Designing a minibinder against a TfoX N-terminal domain

The target is a TfoX N-terminal domain-containing protein from an unclassified Desulfobacterales bacterium; the sequence may cover just one domain.

Target sequence: MKSEAVFEGLKDLAQKLGITVSEQNFRRLGVRAKSGFCIVKGKSMFLVDKQSAISEKIEILSSYLATLPTDHIYIIPAIRQRLQLAQKGGKGPESILQLEDSK

The starting design is a helical minibinder of 89 residues: SLSRKELERIFQDVVDAVADEAGEDEEDYEIYALMFQFGLTALDYAEENGLGEFSAELFAANFENAEEFLEEHPKIFEMFLKALRERLQ

Co-folded model of the target and the binder:
């Protein structure tokens, strides 16, 4: 399955979970903002830097979605595989972009 | 001083306050969410560089090269900064 299709499948899964994935051009901010989850007026959103490489977009979105309960949702095999990889890689130092309490 | 989780909660409260003040335009929700992520990025920068207590001024300093955003969304930036100052004292 091509990387673009994998990313679209991850966005579709997010939508089934009530999360809107929004690709934004972070460079127009002139800052190094990180992709991540936010709630605005009750709407769950996950922002992705539009200029990130497709592999980076897949990694960060799949890592986040892998933390959510999906046992009762149909997930196509290629997407399920990506979620399983994210779960197995859970000890990666900076892969935890959920802004853990480091200290 | 405030923990990271307390600061993240404050950023969320700021987003909520700015969204309430600016109105119901859903096109702006992505901008509010982007400001939240920027706040977290500024926090990461401050922690990585040992800059002491986080402040609205540290948040604003990370917009040094954000002229395009400030030209496009000056009111949202000002509202965010004001709300942040009120909560960080």
């Amino acid at each position: 399955m091509k990387s673009e299709a994998v990313f679209e499948g991850l966005k579709d899964l997010a939508q089934k979970l009530g999360i809107t994935v929004s690709e934004q051009n972070f460079r127009r901010l002139g800052v190094r903002a990180k992709s991540g989850f936010c709630i605005v007026k009750g709407k769950s959103m996950f922002l992705v830097d539009k200029q990130s490489a497709i592999s980076e977009k897949i990694e960060i979105l799949s890592s986040y979605l892998a933390t959510l309960p999906t046992d009762h949702i149909y997930i196509i095999p290629a997407i399920r595989q990506r979620l399983q990889l994210a779960q197995k890689g859970g000890k990666g130092p900076e892969s935890i972009l959920q802004l853990e309490d480091s200290k | 001083s405030l923990s990271r989780k307390e600061l993240e909660r404050i950023f969320q409260d700021v987003v909520d306050a700015v969204a309430d003040e600016a109105g119901e335009d859903e096109e702006d929700y992505e901008i509010y969410a982007l400001m939240f992520q920027f706040g977290l990025t500024a926090l990461d920068y401050a922690e990585e560089n040992g800059l002491g207590e986080f402040s609205a001024e540290l948040f604003a300093a990370n917009f040094e090269n954000a002229e395009e955003f400030l030209e496009e969304h000056p009111k949202i930036f000002e509202m965010f900064l004001k709300a942040l100052r009120e909560r960080l004292q």

The target's site runs from strand residues S22 and Q24, through helical F26, R28 and L29 and the G30–S35 loop, to strand residues G36–V40, K43, M45 and L47, with K41 in a connecting loop. Binder helix 2 lies across it, flanked by helices 1 and 4. All structures and binding effects here are computational predictions, with no experimental measurements behind them. Every edit is to the binder, and each mutant is built on the running best, initially the starting design.

The first mutant is L40->H + N65->I. L40 in helix 2 has no lasting contact with the target, and loop residue N65 rests against target G30. The variant is predicted to bind less avidly than the running best. H40 makes no lasting contact either, I65 lies against target R32, and binder T41 leaves target A33. Losing the leucine may disturb helix 2, though either edit could be responsible.

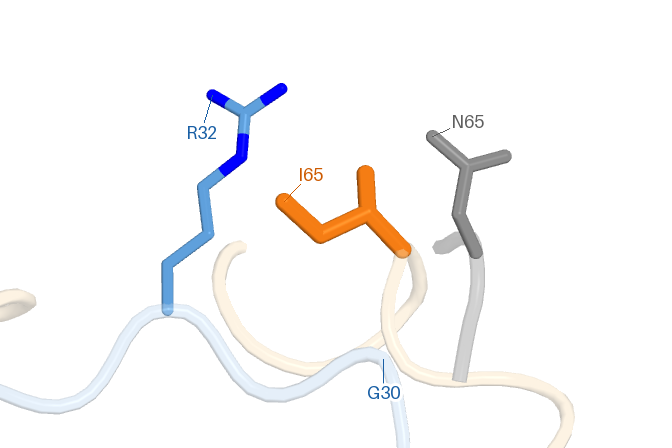
N65->I beside target G30 and R32, with the old side chain gray, the new one orange and target residues blue. In every panel, a dashed line is a polar contact in that particular model; a bond that most other predictions lack is treated as absent in the text.

In E24->N + E68->R, loop residue E24 starts out salt-bridged to target K41, and E68 in helix 4 touches target R28. The predicted outcome for engagement of the target is essentially no change. N24 hydrogen-bonds to K41, while R68 touches target R28 and L29 despite sharing R28's charge. Exposure to solvent may soften that repulsion.

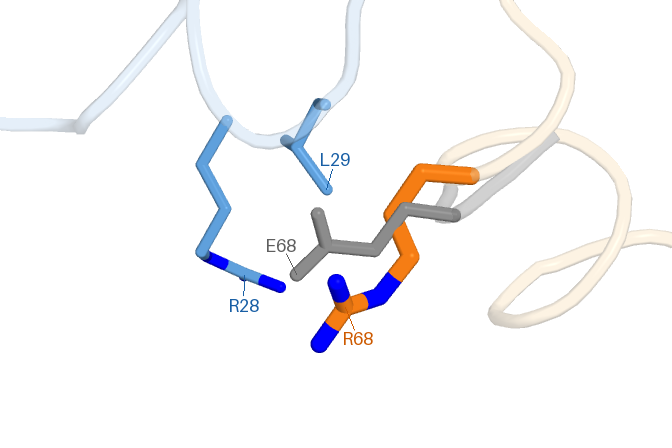
E68->R with target R28 and L29.

A19->V + F36->Y alters a helix 1 alanine touching target K41 and a helix 2 phenylalanine touching target C38. After these edits, the binder is expected to show parity in affinity with the running best. Both new residues keep the same partners, suggesting room for slightly larger side chains.

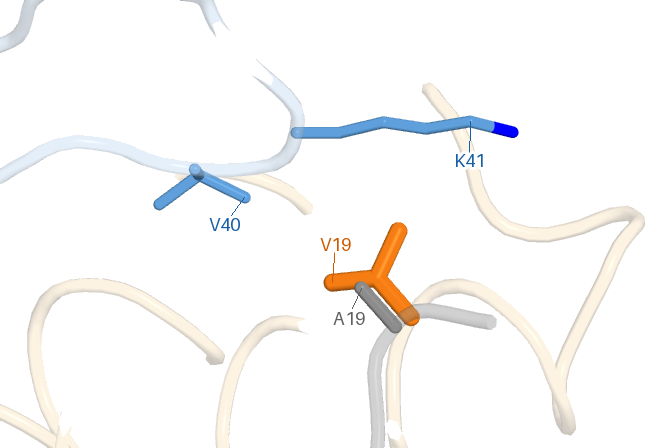
A19->V with target V40 and K41.

Q37->S + A66->S changes Q37 in helix 2, which lies on target G36 and hydrogen-bonds to the backbone of target F37, and loop residue A66, which touches target L29. Relative to the running best, the pair makes a much poorer predicted binder. The serines bond instead to the target backbone, S37 at K34 and S66 at G30. Serine may be too short to reach the strand from position 37, and A66 also gives up a nonpolar contact.

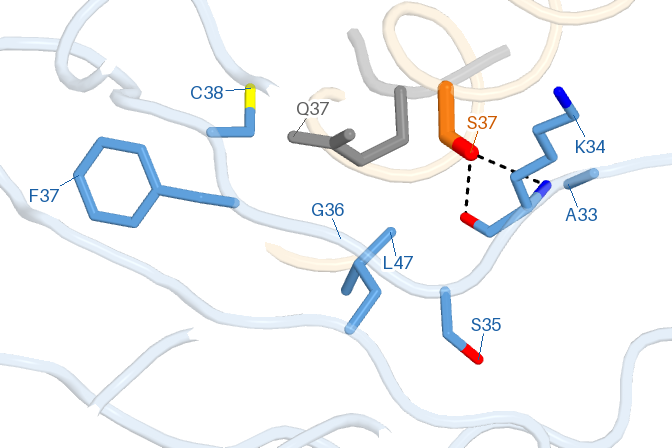
Q37->S with the target's A33–C38 stretch and L47.

F36->H alone replaces the ring against target C38. Binding-wise, the variant is predicted to be unchanged. Histidine still touches C38, while binder Q37 moves its hydrogen bond from the backbone of target F37 to that of K34. A smaller, more polar ring apparently serves here too.

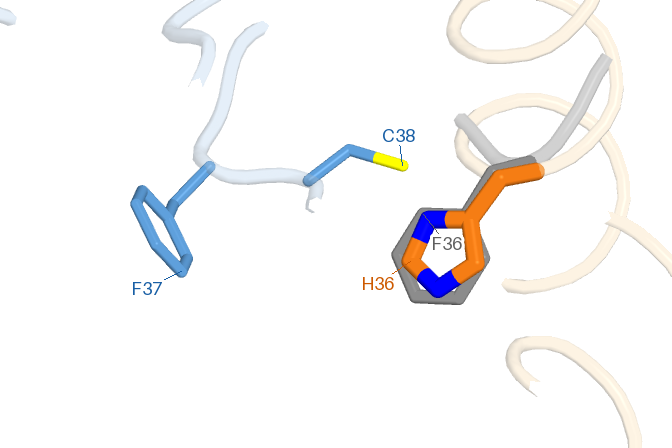
F36->H with target F37 and C38.

In D16->V + T41->Y, D16 in helix 1 only grazes target I39 and K41, while T41 in helix 2 touches target R32 and A33 and hydrogen-bonds to the backbone of target K34. The variant is expected to bind far less avidly than the running best. V16 makes no lasting contact, and Y41 keeps R32 and A33 but loses the hydrogen bond. A bulky ring against the loop, or one less acid near K41, could explain the drop.

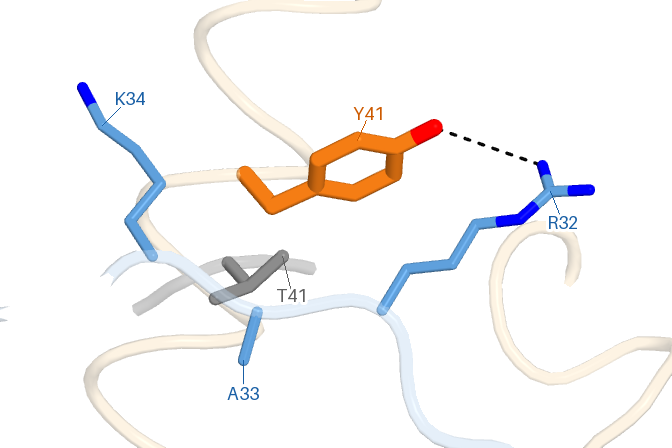
T41->Y with target R32, A33 and K34.

N62->E changes a helix 3 residue that just brushes target V31. The computed outcome for engagement of the target is an improvement. E62 forms a salt bridge with target R32, and binder F63 and A66 settle against V31. The longer, acidic side chain probably secures this loop against the binder. This mutant becomes the running best.

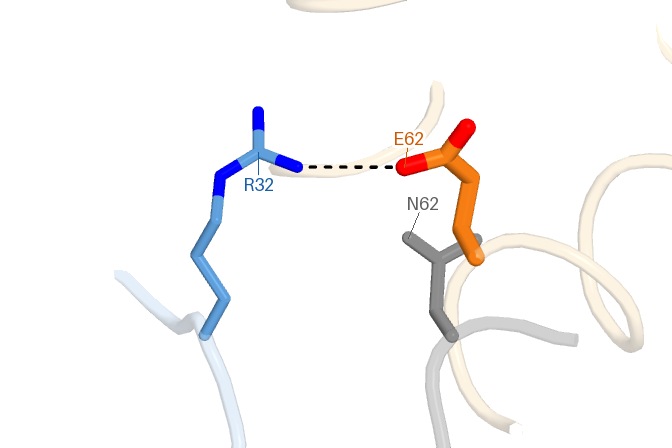
N62->E with target R32.

F38->W enlarges the helix 2 ring that meets target V31. After this edit, the binder is predicted to show a large loss in affinity relative to the running best. W38 still touches V31, but binder F63 and A66 no longer do. Tryptophan seems to crowd its neighbors away from the valine.

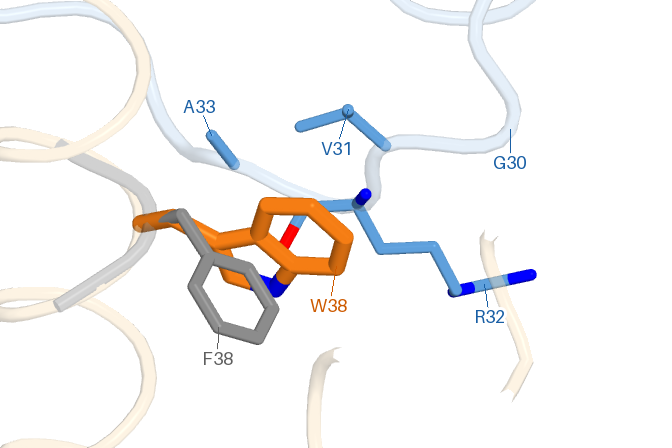
F38->W with target G30, V31, R32 and A33.

Q12->W replaces a helix 1 glutamine that touches target I39 and hydrogen-bonds to its backbone. Relative to the running best, the edit makes a poorer binder in the prediction. W12 spreads over target F37, C38 and I39 without the hydrogen bond. Covering more surface does not help, perhaps because a bulky ring suits the strand's polar edge badly.

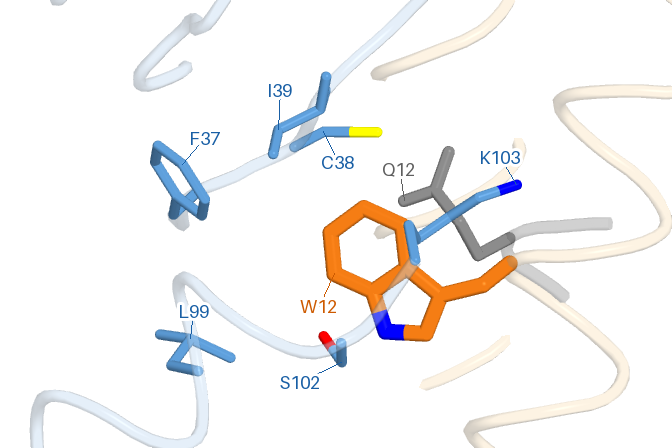
Q12->W with target F37, C38 and I39, and nearby L99, S102 and K103.

In Y29->M + N65->R, Y29 in helix 2 contacts target V40, K41 and K43, and N65 now only skims target G30. Binding-wise, the variant is modelled as unchanged. M29 keeps V40 and K43, binder D16 and E24 close in on K41, and R65 stays peripheral. A flexible nonpolar chain seems an adequate substitute for the ring.

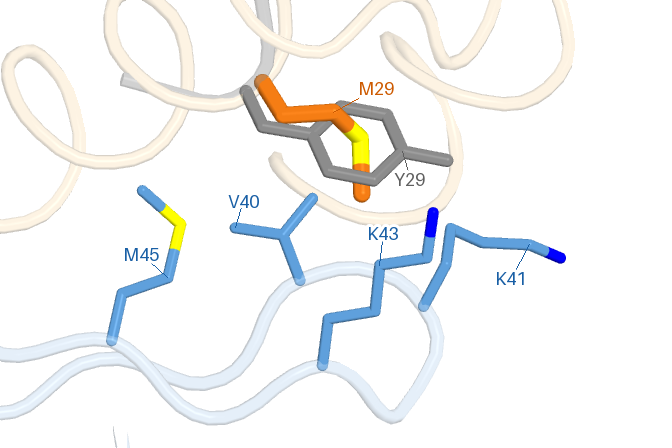
Y29->M with target V40, K41, K43 and M45.

L40->A + N65->R edits two residues with little or no target contact. The variant is predicted to bind much less avidly than the running best. A40 stays clear of the target, while R65 brings its positive charge near target R32. Since N65->R was tolerated in the previous mutant, suspicion falls on losing L40, which may support the binder's own fold, though repulsion could contribute.

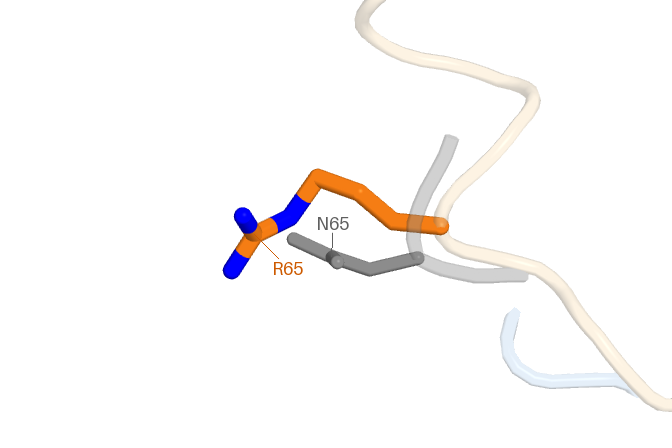
N65->R, with no target residue close enough to be drawn.

Y29->M + F38->I changes the tyrosine against target V40, K41 and K43 and the phenylalanine against target V31. The predicted outcome for engagement of the target is an improvement. M29 behaves as before, and I38 touches both V31 and target A33. Because Y29->M made no difference in its earlier pairing, a better fit of the compact isoleucine is the likelier cause, although it is not tested alone. Both edits are carried forward.

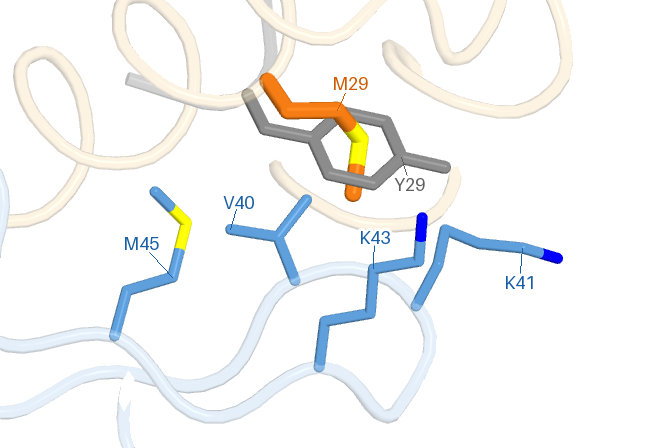
Y29->M with target V40, K41, K43 and M45.

E68->R + F69->W falls in helix 4. E68 touches target R28 and L29, while F69 lies against target L29 and V31 and shares a backbone hydrogen bond with L29. After these edits, the binder is expected to show a large loss in affinity relative to the running best. R68 leaves the target, and W69 retains only the packing against L29. E68->R was tolerated on the starting design, which points tentatively to tryptophan being too large beside V31.

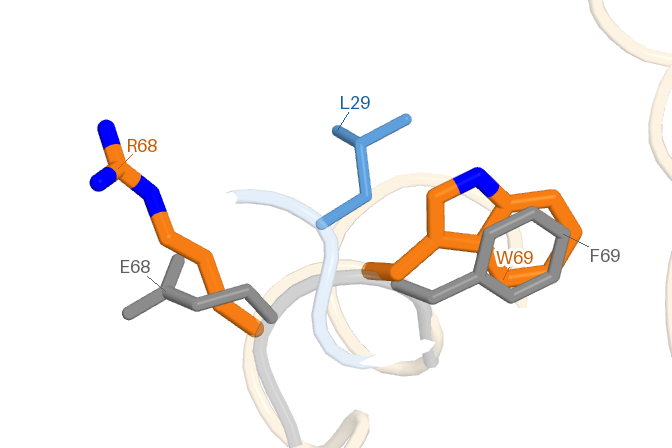
F69->W and E68->R near target L29, with the old binder laid onto the new pose.

In V15->G + E30->K, V15 in helix 1 touches target V40. E30 in helix 2 contacts target S22 and M45, hydrogen-bonding to S22 and, through its backbone, to target Q24. Relative to the running best, the pair makes a better predicted binder. G15 scarcely reaches V40, and K30 keeps M45 and the Q24 bond but leaves S22. Binder A33 gains target L47, while Q12 loses its bond to target I39. These contacts do not readily explain the gain, and neither edit can take sole credit. Both join the running best.

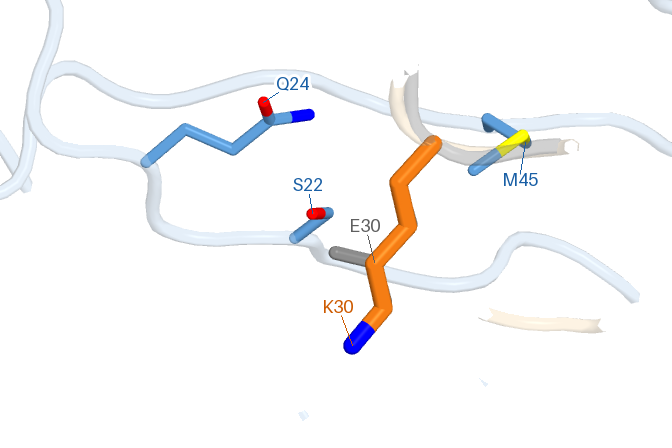
E30->K with target S22, Q24 and M45.

I31->D + F36->Y changes two helix 2 residues: I31 grazes target Q24, and F36 touches target C38. Binding-wise, the variant is predicted to be severely impaired. D31 has no lasting target contact, and Y36 keeps C38. Tyrosine was tolerated here earlier, so aspartate is the likelier cause, perhaps by weakening the helix or its nonpolar packing.

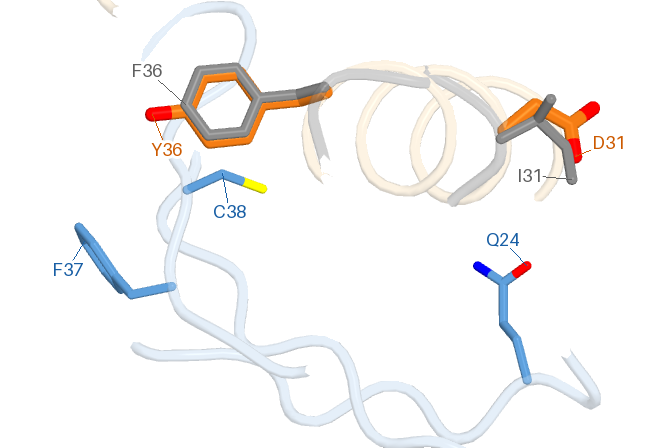
F36->Y and I31->D with target Q24, F37 and C38.

In T41->S + N65->R, T41 now touches target R32 and hydrogen-bonds to its backbone, and N65 skims target G30. The variant is expected to bind about as well as the running best. S41 gives up the bond and touches target A33, while R65 remains marginal. Small size may matter more at position 41 than any particular hydrogen bond.

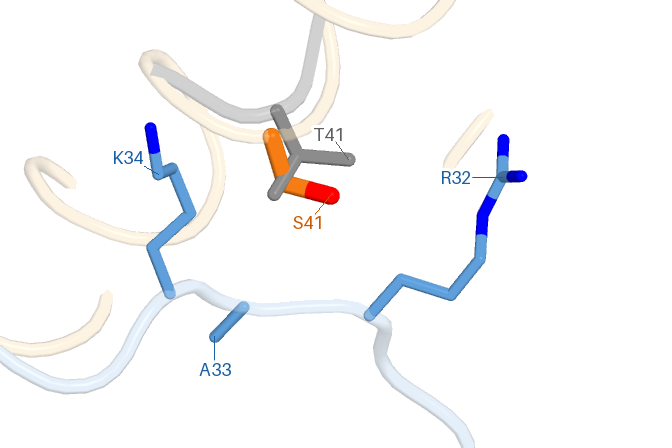
T41->S with target R32, A33 and K34.

Q37->R + N65->R pairs the same loop edit with a change to Q37, which touches target K34, G36 and L47 and hydrogen-bonds to the target backbone at K34, G36 and F37. The computed outcome for engagement of the target is no real change. R37 bonds to the backbone at K34, S35 and F37 and keeps G36 and L47, while R65 still only skims target G30. Arginine apparently has the reach and hydrogen-bond donors to stand in for glutamine.

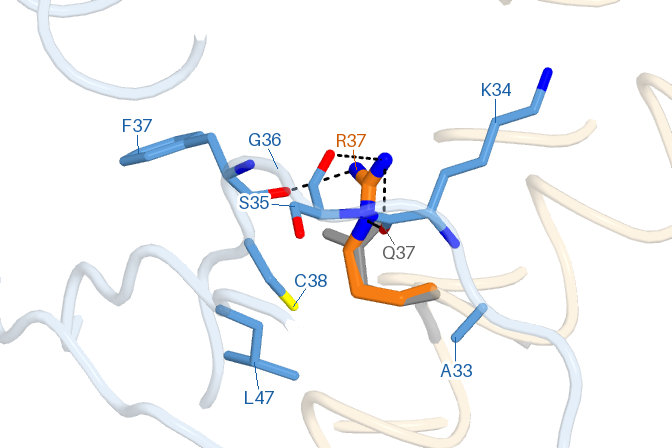
Q37->R with the target's A33–C38 stretch and L47.

D16->N + A19->S alters two helix 1 residues touching target K41, with D16 also hydrogen-bonded to its backbone. After these edits, the binder is predicted to show a large loss in affinity relative to the running best. Both new residues keep those contacts, but binder Q37 lets go of target K34 and I38 leaves target A33. The local contacts explain little; less negative charge near K41, or a less stable helix, may be responsible.

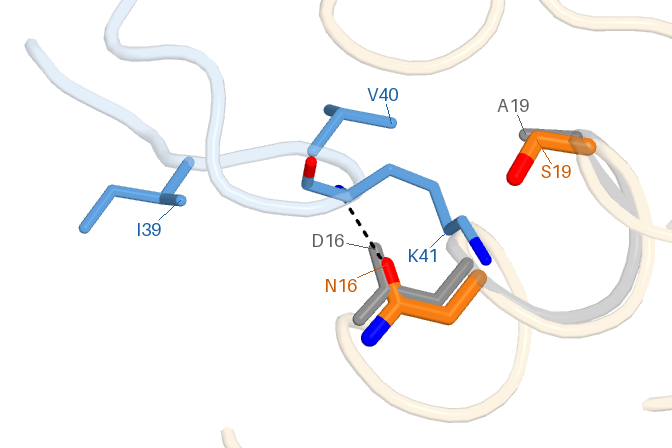
D16->N and A19->S with target I39, V40 and K41.

The best design overall carries V15->G + Y29->M + E30->K + F38->I + N62->E. It is predicted to bind far better than the starting design, and its interface is modelled with confidence.

Final sequence: SLSRKELERIFQDVGDAVADEAGEDEEDMKIYALMFQIGLTALDYAEENGLGEFSAELFAAEFENAEEFLEEHPKIFEMFLKALRERLQ

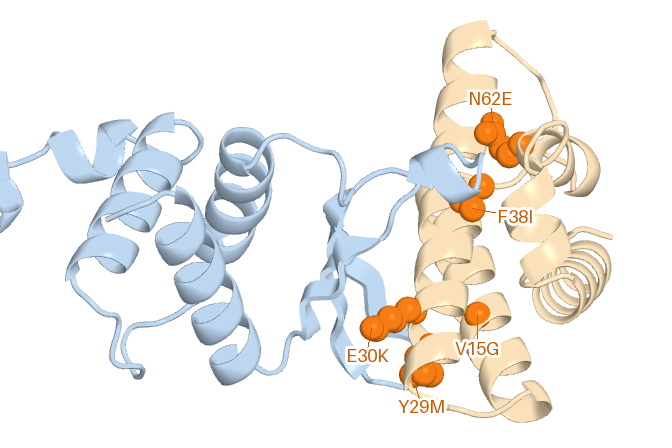
The final complex, with the target pale blue, the binder pale orange and side chains that differ from the start as orange spheres.

For this target, the predictions favor a nonpolar center of moderate bulk. Binder A33 and L34 cover target M45, L47 and F26, M29 and Y32 cover target V40, and I38, F63 and F69 surround target V31, with F69 also against L29. Position 37 appears to need a long hydrogen-bond donor, glutamine or arginine, for the backbone of the target's K34–F37 stretch. Position 41 suits a small residue, and position 36 accepts several kinds of ring.

Around the rim, the predictions favor acids facing the target's basic residues: E62 at R32 has the clearest support, alongside D44 at K34, E72 at R28, and D16 and D20 at K41. They disfavor tryptophan at binder positions 12 and 38. On the weaker evidence of paired edits, they also argue against tryptophan at 69, tyrosine at 41, serine at 37 and replacing D16, and they favor keeping I31 and L40, which may support the binder's fold while contacting the target only lightly.